# A nanobody against an autophagy-related protein

A tyrosine stood out from a helix of the target, an autophagy-related protein, with the starting nanobody's CDR2 loop gathered around its ring.

Target sequence: MARTSFKMEHDLEKRQSESARIRDKYPDRIPVIVEKAGKTDVPEIDKKKYLVPADLTVGQFVYVVRKRIKLSPEKAIFVFVKNTLPPTASLMSAIYEENKDEDGFLYMTYSGENTFGSA

Starting binder: QVQLQESGGGLVQAGGSLRLSCTTSGLSSNFLGLSWFRQAPGEEREFVGAIYIEDGFTDYADSVKGRFTISRDNAKNTFYLQMNSLKTEDTAVYYCAALVPTKSPELDATYYWGQGTQVTVSS

Folding the sequences together gives this model.
Amino acid sequence: MARTSFKMEHDLEKRQSESARIRDKYPDRIPVIVEKAGKTDVPEIDKKKYLVPADLTVGQFVYVVRKRIKLSPEKAIFVFVKNTLPPTASLMSAIYEENKDEDGFLYMTYSGENTFGSA
Amino acid sequence: QVQLQESGGGLVQAGGSLRLSCTTSGLSSNFLGLSWFRQAPGEEREFVGAIYIEDGFTDYADSVKGRFTISRDNAKNTFYLQMNSLKTEDTAVYYCAALVPTKSPELDATYYWGQGTQVTVSS
């Protein structure tokens, strides 16, 4: 067992309560859970919960993640929602409304490869 | 303090060109990128494009791809939006916005916005 997911660490009721608190306090922000997809040559992230502006694009969110994991400029990461690469120009608010979990969080994974699960 | 100031807006005929400028001051060395947005009356704000500081990469909305180009003047912290082949549907107030990471325990990034510049494309 190399790592645990956010859903394994927190039961549904606690996840629902936390997302509701965030949405009440910051209605113009999107609550996102970011986790590494498999084993790739990119750093592990130690912070999973992100709160970002609703009008941030997916492409801009990639740079928020890059900064957090201190990824070298020449290395790429790819960010997935439900095993699919979303368009970079899509707004996080639109992705959230279409893909939010029952717990109220948007789940995203990152990989150094453009194919989900290949590492 | 962070300040962004757009300039270069105006009236232009369809098919014409216009270059907008965004002059920045007070930005920390850790800002992530500069974006352009636009908003027509009664409509939601629309992403136009962005340039990222880390690698110079640019990205554009489909509606402007191939017609608009974002660039940076390295010497003066000025960003440009070159708009070619303008259409009447490009009429809007154009805003530049800087994406800055925050150190807030509950927020990870925020935008700082300029005041906007009007672009009007006549037929």

Nothing was measured experimentally: all structures and binding effects were computational predictions. Each variant was built on the best design so far, the parent sequence, and compared with it. Mutations were carried forward only where stated.

## CDR1 and CDR2 at the target helix

The first variant combined S35R and Y52V. Binder S35 had hydrogen-bonded to target Q60, while Y52 lay against target G59, Q60 and Y63. Under these mutations, predicted affinity moved sharply downward. No reliable binding mode emerged; perhaps arginine crowded Q60 while valine covered too little of the helix.

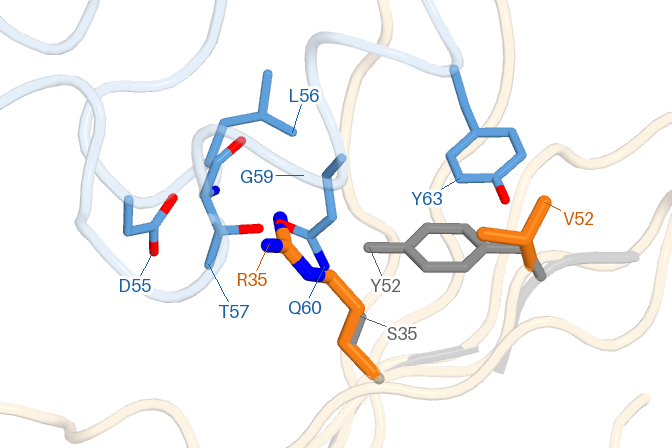
Y52V and S35R laid onto the parent's pose near target Q60 and Y63, with old side chains gray, new ones orange and target residues blue. These views use one predicted model apiece and draw its polar contacts as dashes; the text counts only contacts that most of the models share.

Binder D55, like Y52, touched target Y63, and also hydrogen-bonded to it. Consider Y52R with D55Y, which tended to worsen modelled binding greatly. R52 retained only Y63, Y55 grazed target P73, and binder E54 lost its salt bridge to target R66. The loop's fit around Y63 had apparently loosened.

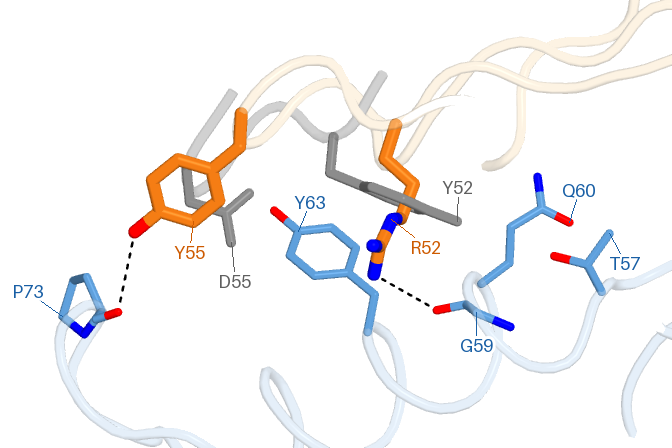
Y52R and D55Y near target Q60, Y63 and P73.

L32A shortened a leucine resting on target V64 and K67, and D55E lengthened the aspartate beside target Y63. Were the binder to take on both, the predicted result would be a large loss of binding. The complex could not be modelled dependably, leaving the cause unclear.

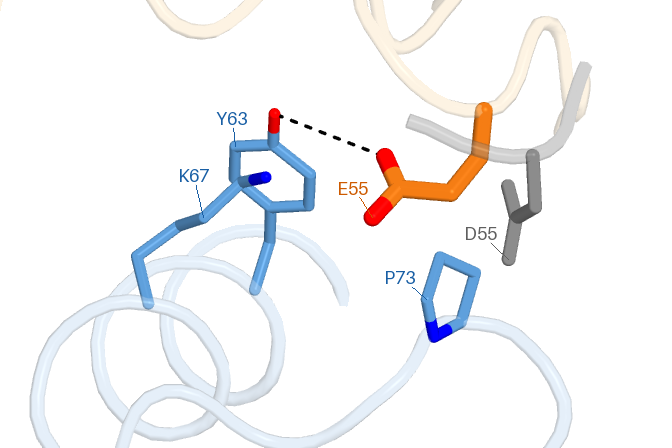
D55E near target Y63, K67 and P73.

## CDR3 along the target strands

T110Y and Y111S came next. Binder T110 only skimmed the surface, whereas Y111 nestled among target P53, D55, L56 and Q60, hydrogen-bonding to Q60 and the D55 backbone. Given both mutations, the binder was expected to bind far worse. Its placement became uncertain, plausibly because serine left the ring's space empty.

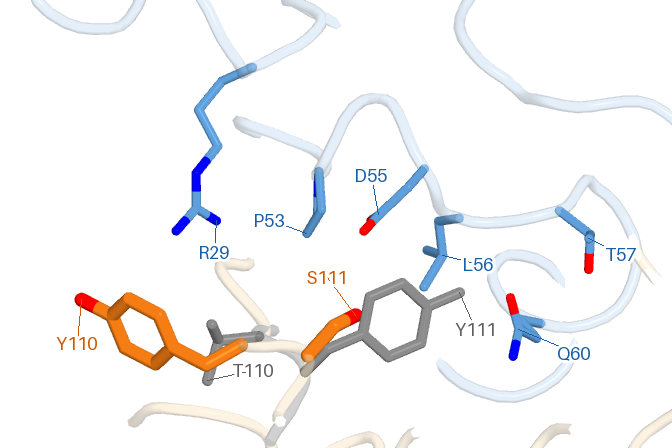
Y111S and T110Y near target R29, P53 and L56.

F57Y and P105Y altered binder residues that merely brushed target Y63 and K47, respectively. Under this pair, computed affinity fell steeply. No convincing complex formed, which those faint original contacts did not explain.

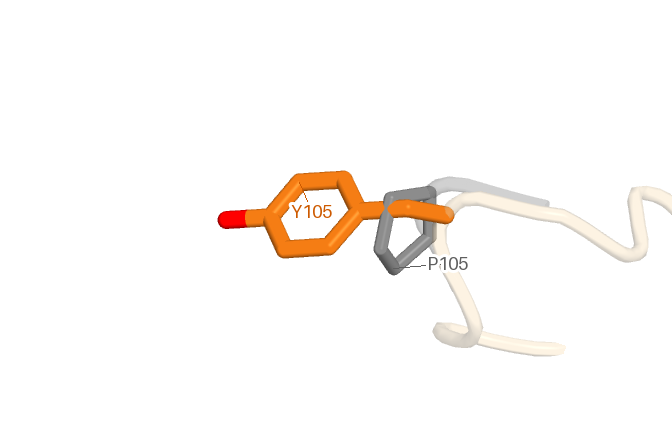
P105Y, with no target residue close enough to draw.

Binder D108 formed a salt bridge with target K47, touched Y50 and paired with the backbone of L51. Consider D108W with P105D, which tended to weaken predicted binding severely. The pose was unresolved; a bulky, neutral tryptophan may have disrupted both the charge pairing and the strand alignment.

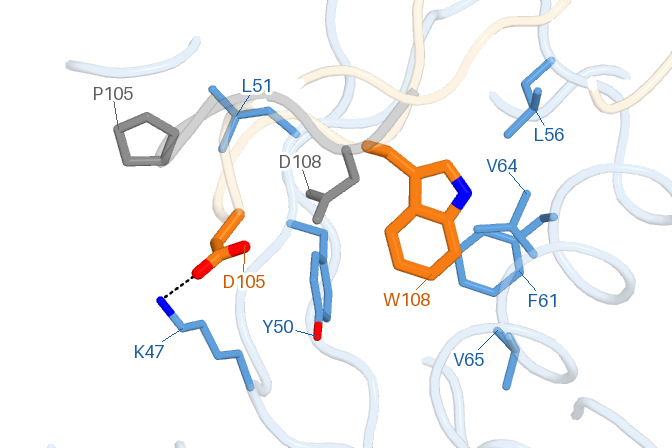
D108W and P105D near target K47, Y50 and L51.

## Around target Y63 and R29

Y52F removed the hydroxyl from a tyrosine bonded to the backbone of target Q60, and L107I reshaped a contact with target R29. Were the binder to adopt both, the computed result would be an improvement in binding, so this variant became the parent sequence. F52 kept its packing without the hydrogen bond, and I107 reached target Y26 as well as R29. The hydroxyl seemed dispensable, though neither mutation could be credited alone.

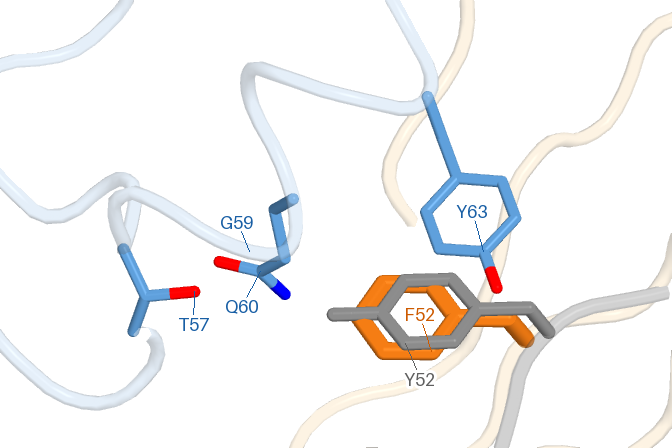
Y52F near target G59, Q60 and Y63.

I107V trimmed the residue against target Y26 and R29, while A109Y enlarged one whose backbone bonded to R29. Given these, the binder was predicted to bind worse. V107 kept both partners, but Y109 exchanged the backbone bond for contact with target V64, and binder E54 lost its salt bridge. The added bulk may have shifted the binder.

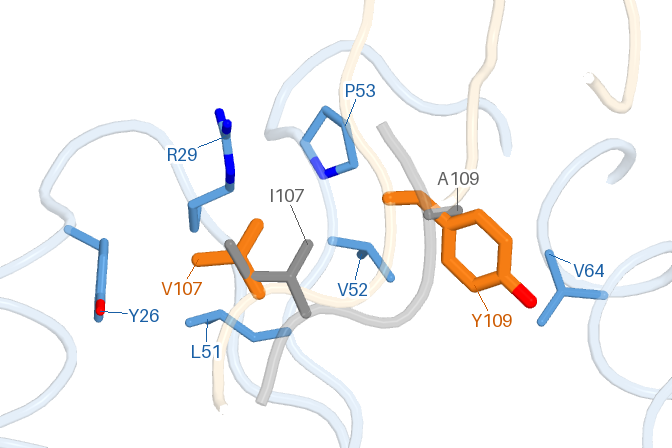
A109Y and I107V near target Y26, R29 and V64.

L32E put a charge on the residue touching target V64 and K67, and F52I removed the ring along the helix. Under these mutations, modelled affinity moved downward. E32 gained a salt bridge to K67 but left V64, I52 lost target G59, and binder E54 parted from target Y63 and R66. The new charge pair and added contacts with target A89 and L91 apparently could not compensate.

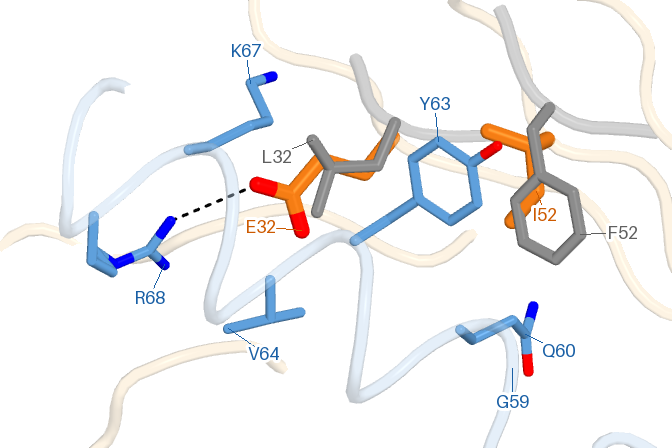
F52I and L32E near target Y63, V64 and K67.

Binder E54 engaged target Y63 and R66, and T110 now hydrogen-bonded to target R29. Consider E54W with T110L, which tended to worsen computed binding markedly. W54 leaned on target P73 instead, and L110 scarcely reached R29. Both arginines had lost polar partners, a likely cost.

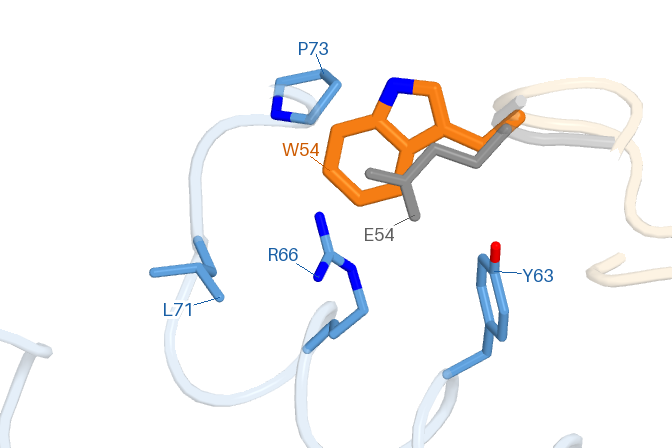
E54W near target Y63, R66 and P73.

## Around target L56 and the basic patch

A109P replaced the alanine bonded to target R29, and Y111K the ring beside target P53 and L56. Were the binder to carry both, a large loss of binding would be expected. No trustworthy pose was found. Proline may have strained the loop, and lysine probably suited the nonpolar surface poorly.

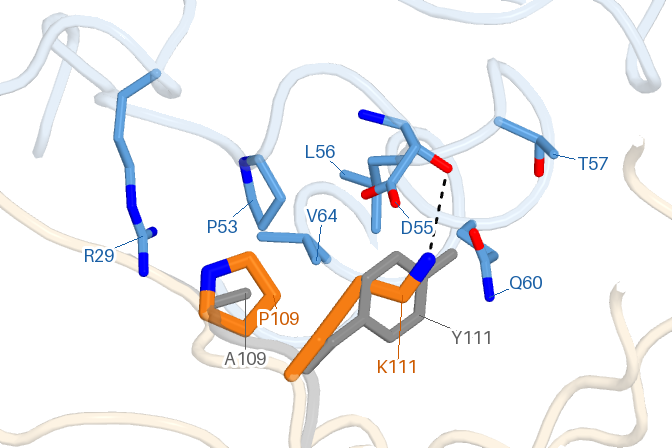
Y111K and A109P near target R29, P53 and L56.

E106W and Y111N changed that same ring and a glutamate that formed salt bridges with target R21 and K25 and a hydrogen bond with Y26. Given this pair, the binder was predicted to bind less well. W106 moved to target K49 and L51, taking over the backbone pairing from binder D108, while N111 kept only its bond to target Q60. The rearrangement may have partly offset the losses.

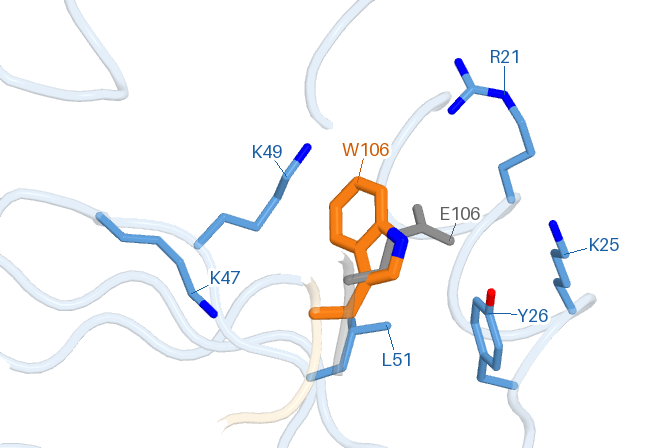
E106W near target R21, K25, K49 and L51.

F52V and E106L replaced the ring against target Y63 and the acid facing target R21 and K25. Under them, predicted affinity dropped a long way. The binder found no settled position, possibly because two separate anchors had weakened together.

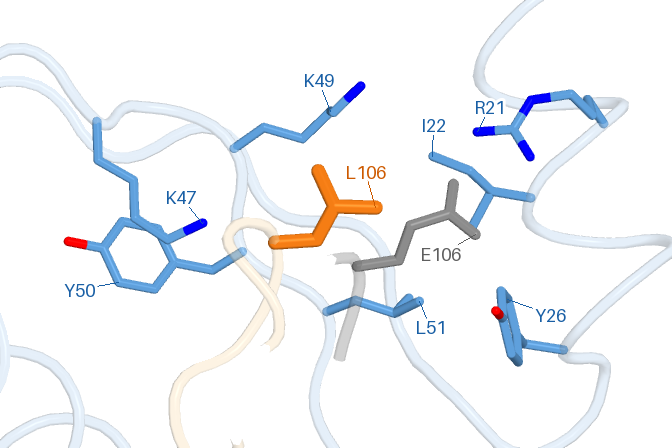
E106L laid onto the parent's pose near target R21 and Y26.

Binder S35 bonded to target Q60, and L99 rested against target L56 and Q60. Consider S35I with L99Y, which tended to make modelled binding much weaker. No reliable arrangement emerged, perhaps because there was little room for larger side chains around Q60.

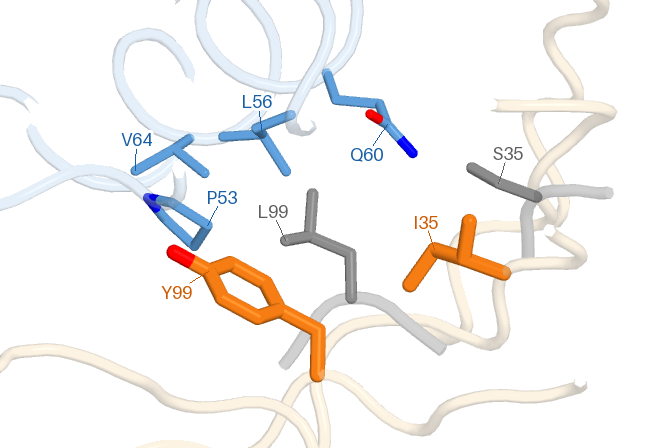
L99Y and S35I near target L56, Q60 and V64.

D59R reversed the charge of the residue bonded to target T88, and Y111Q replaced the ring beside target L56. Were the binder to take these on, the predicted result would be a major loss of binding. R59 made no lasting contact. Q111 kept both hydrogen bonds but packed only against target P53, suggesting that polar bonds could not substitute for the ring, although D59R may have shared the blame.

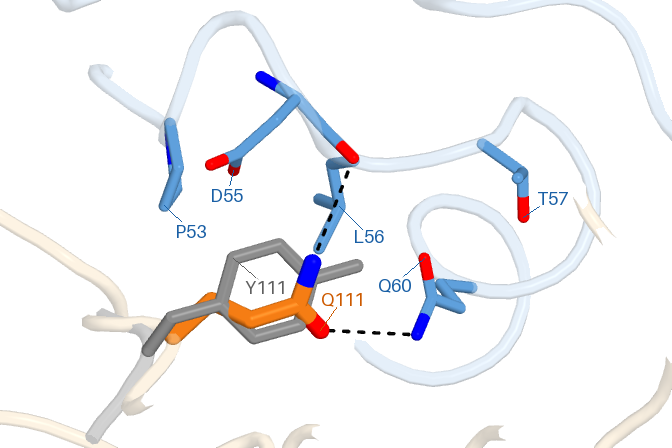
Y111Q near target P53, D55 and Q60.

## The interface rim and CDR3

F57K changed a residue just within reach of target Y63, and S104D one with no consistent contact. Given both, the binder was expected to bind better, and this became the parent sequence. K57 remained peripheral and D104 still had no partner, so the contacts did not explain the gain.

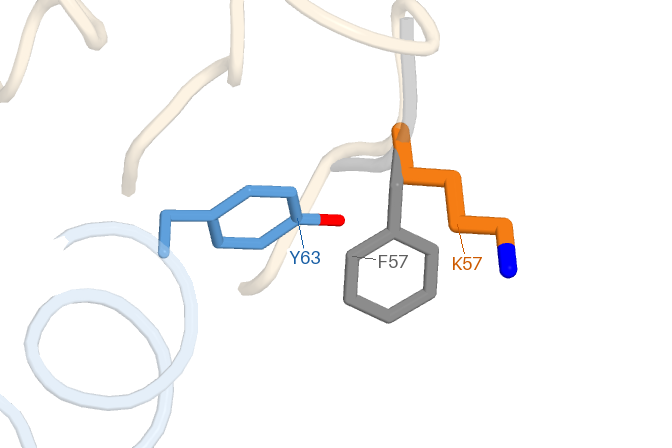
F57K near target Y63.

P101L replaced a proline without a steady partner, and Y111F removed the hydroxyl from the tyrosine bonded to target D55 and Q60. Under these mutations, predicted affinity moved upward, and both were kept. L101 settled against target V64 and K67, and binder T102 gained a backbone bond to target R68, though F52 lost target G59. F111 gave up its hydrogen bonds but lay against target P53, D55, L56 and Q60. Broader nonpolar packing plausibly explained the pair's benefit.

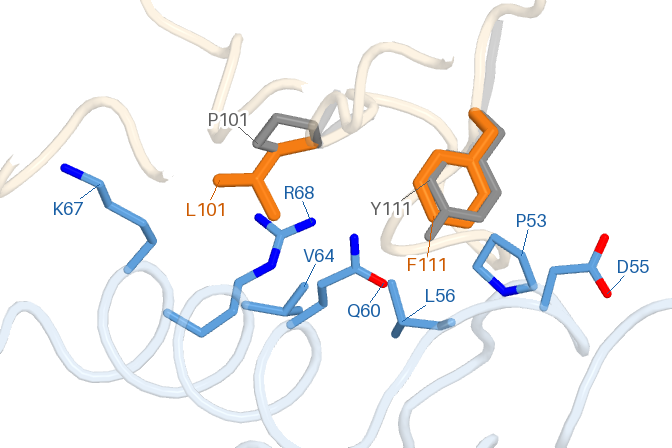
Y111F and P101L near target P53, L56, V64 and K67.

## The whole interface

The best design carried Y52F, F57K, P101L, S104D, L107I and Y111F. It had a confidently modelled interface and was predicted to bind far better than the start.

Final binder: QVQLQESGGGLVQAGGSLRLSCTTSGLSSNFLGLSWFRQAPGEEREFVGAIFIEDGKTDYADSVKGRFTISRDNAKNTFYLQMNSLKTEDTAVYYCAALVLTKDPEIDATFYWGQGTQVTVSS

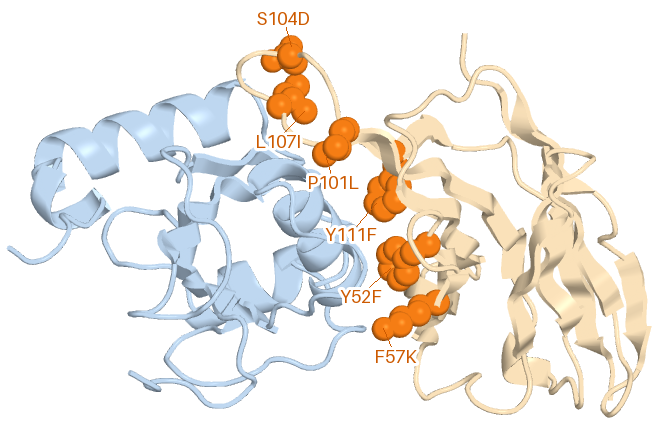
The final complex, with the target pale blue, the binder pale orange and side chains that differ from the start as orange spheres.

The predictions favored aromatic rings at binder positions 52, against target Q60 and Y63, and 111, against target P53 and L56; phenylalanine sufficed at both. They favored aliphatic side chains at 32, 99 and 101 along the same helix, and at 107 beside target Y26. Acids at 54, 106 and 108 complemented target R66, R21/K25 and K47/R68, respectively, while positions 35 and 109 appeared best kept small.

Because mutations came in pairs, these preferences remained inferences. The changes to avoid, by prediction, were removing either ring, crowding target Q60, and trading the salt-bridging acids for hydrophobic bulk.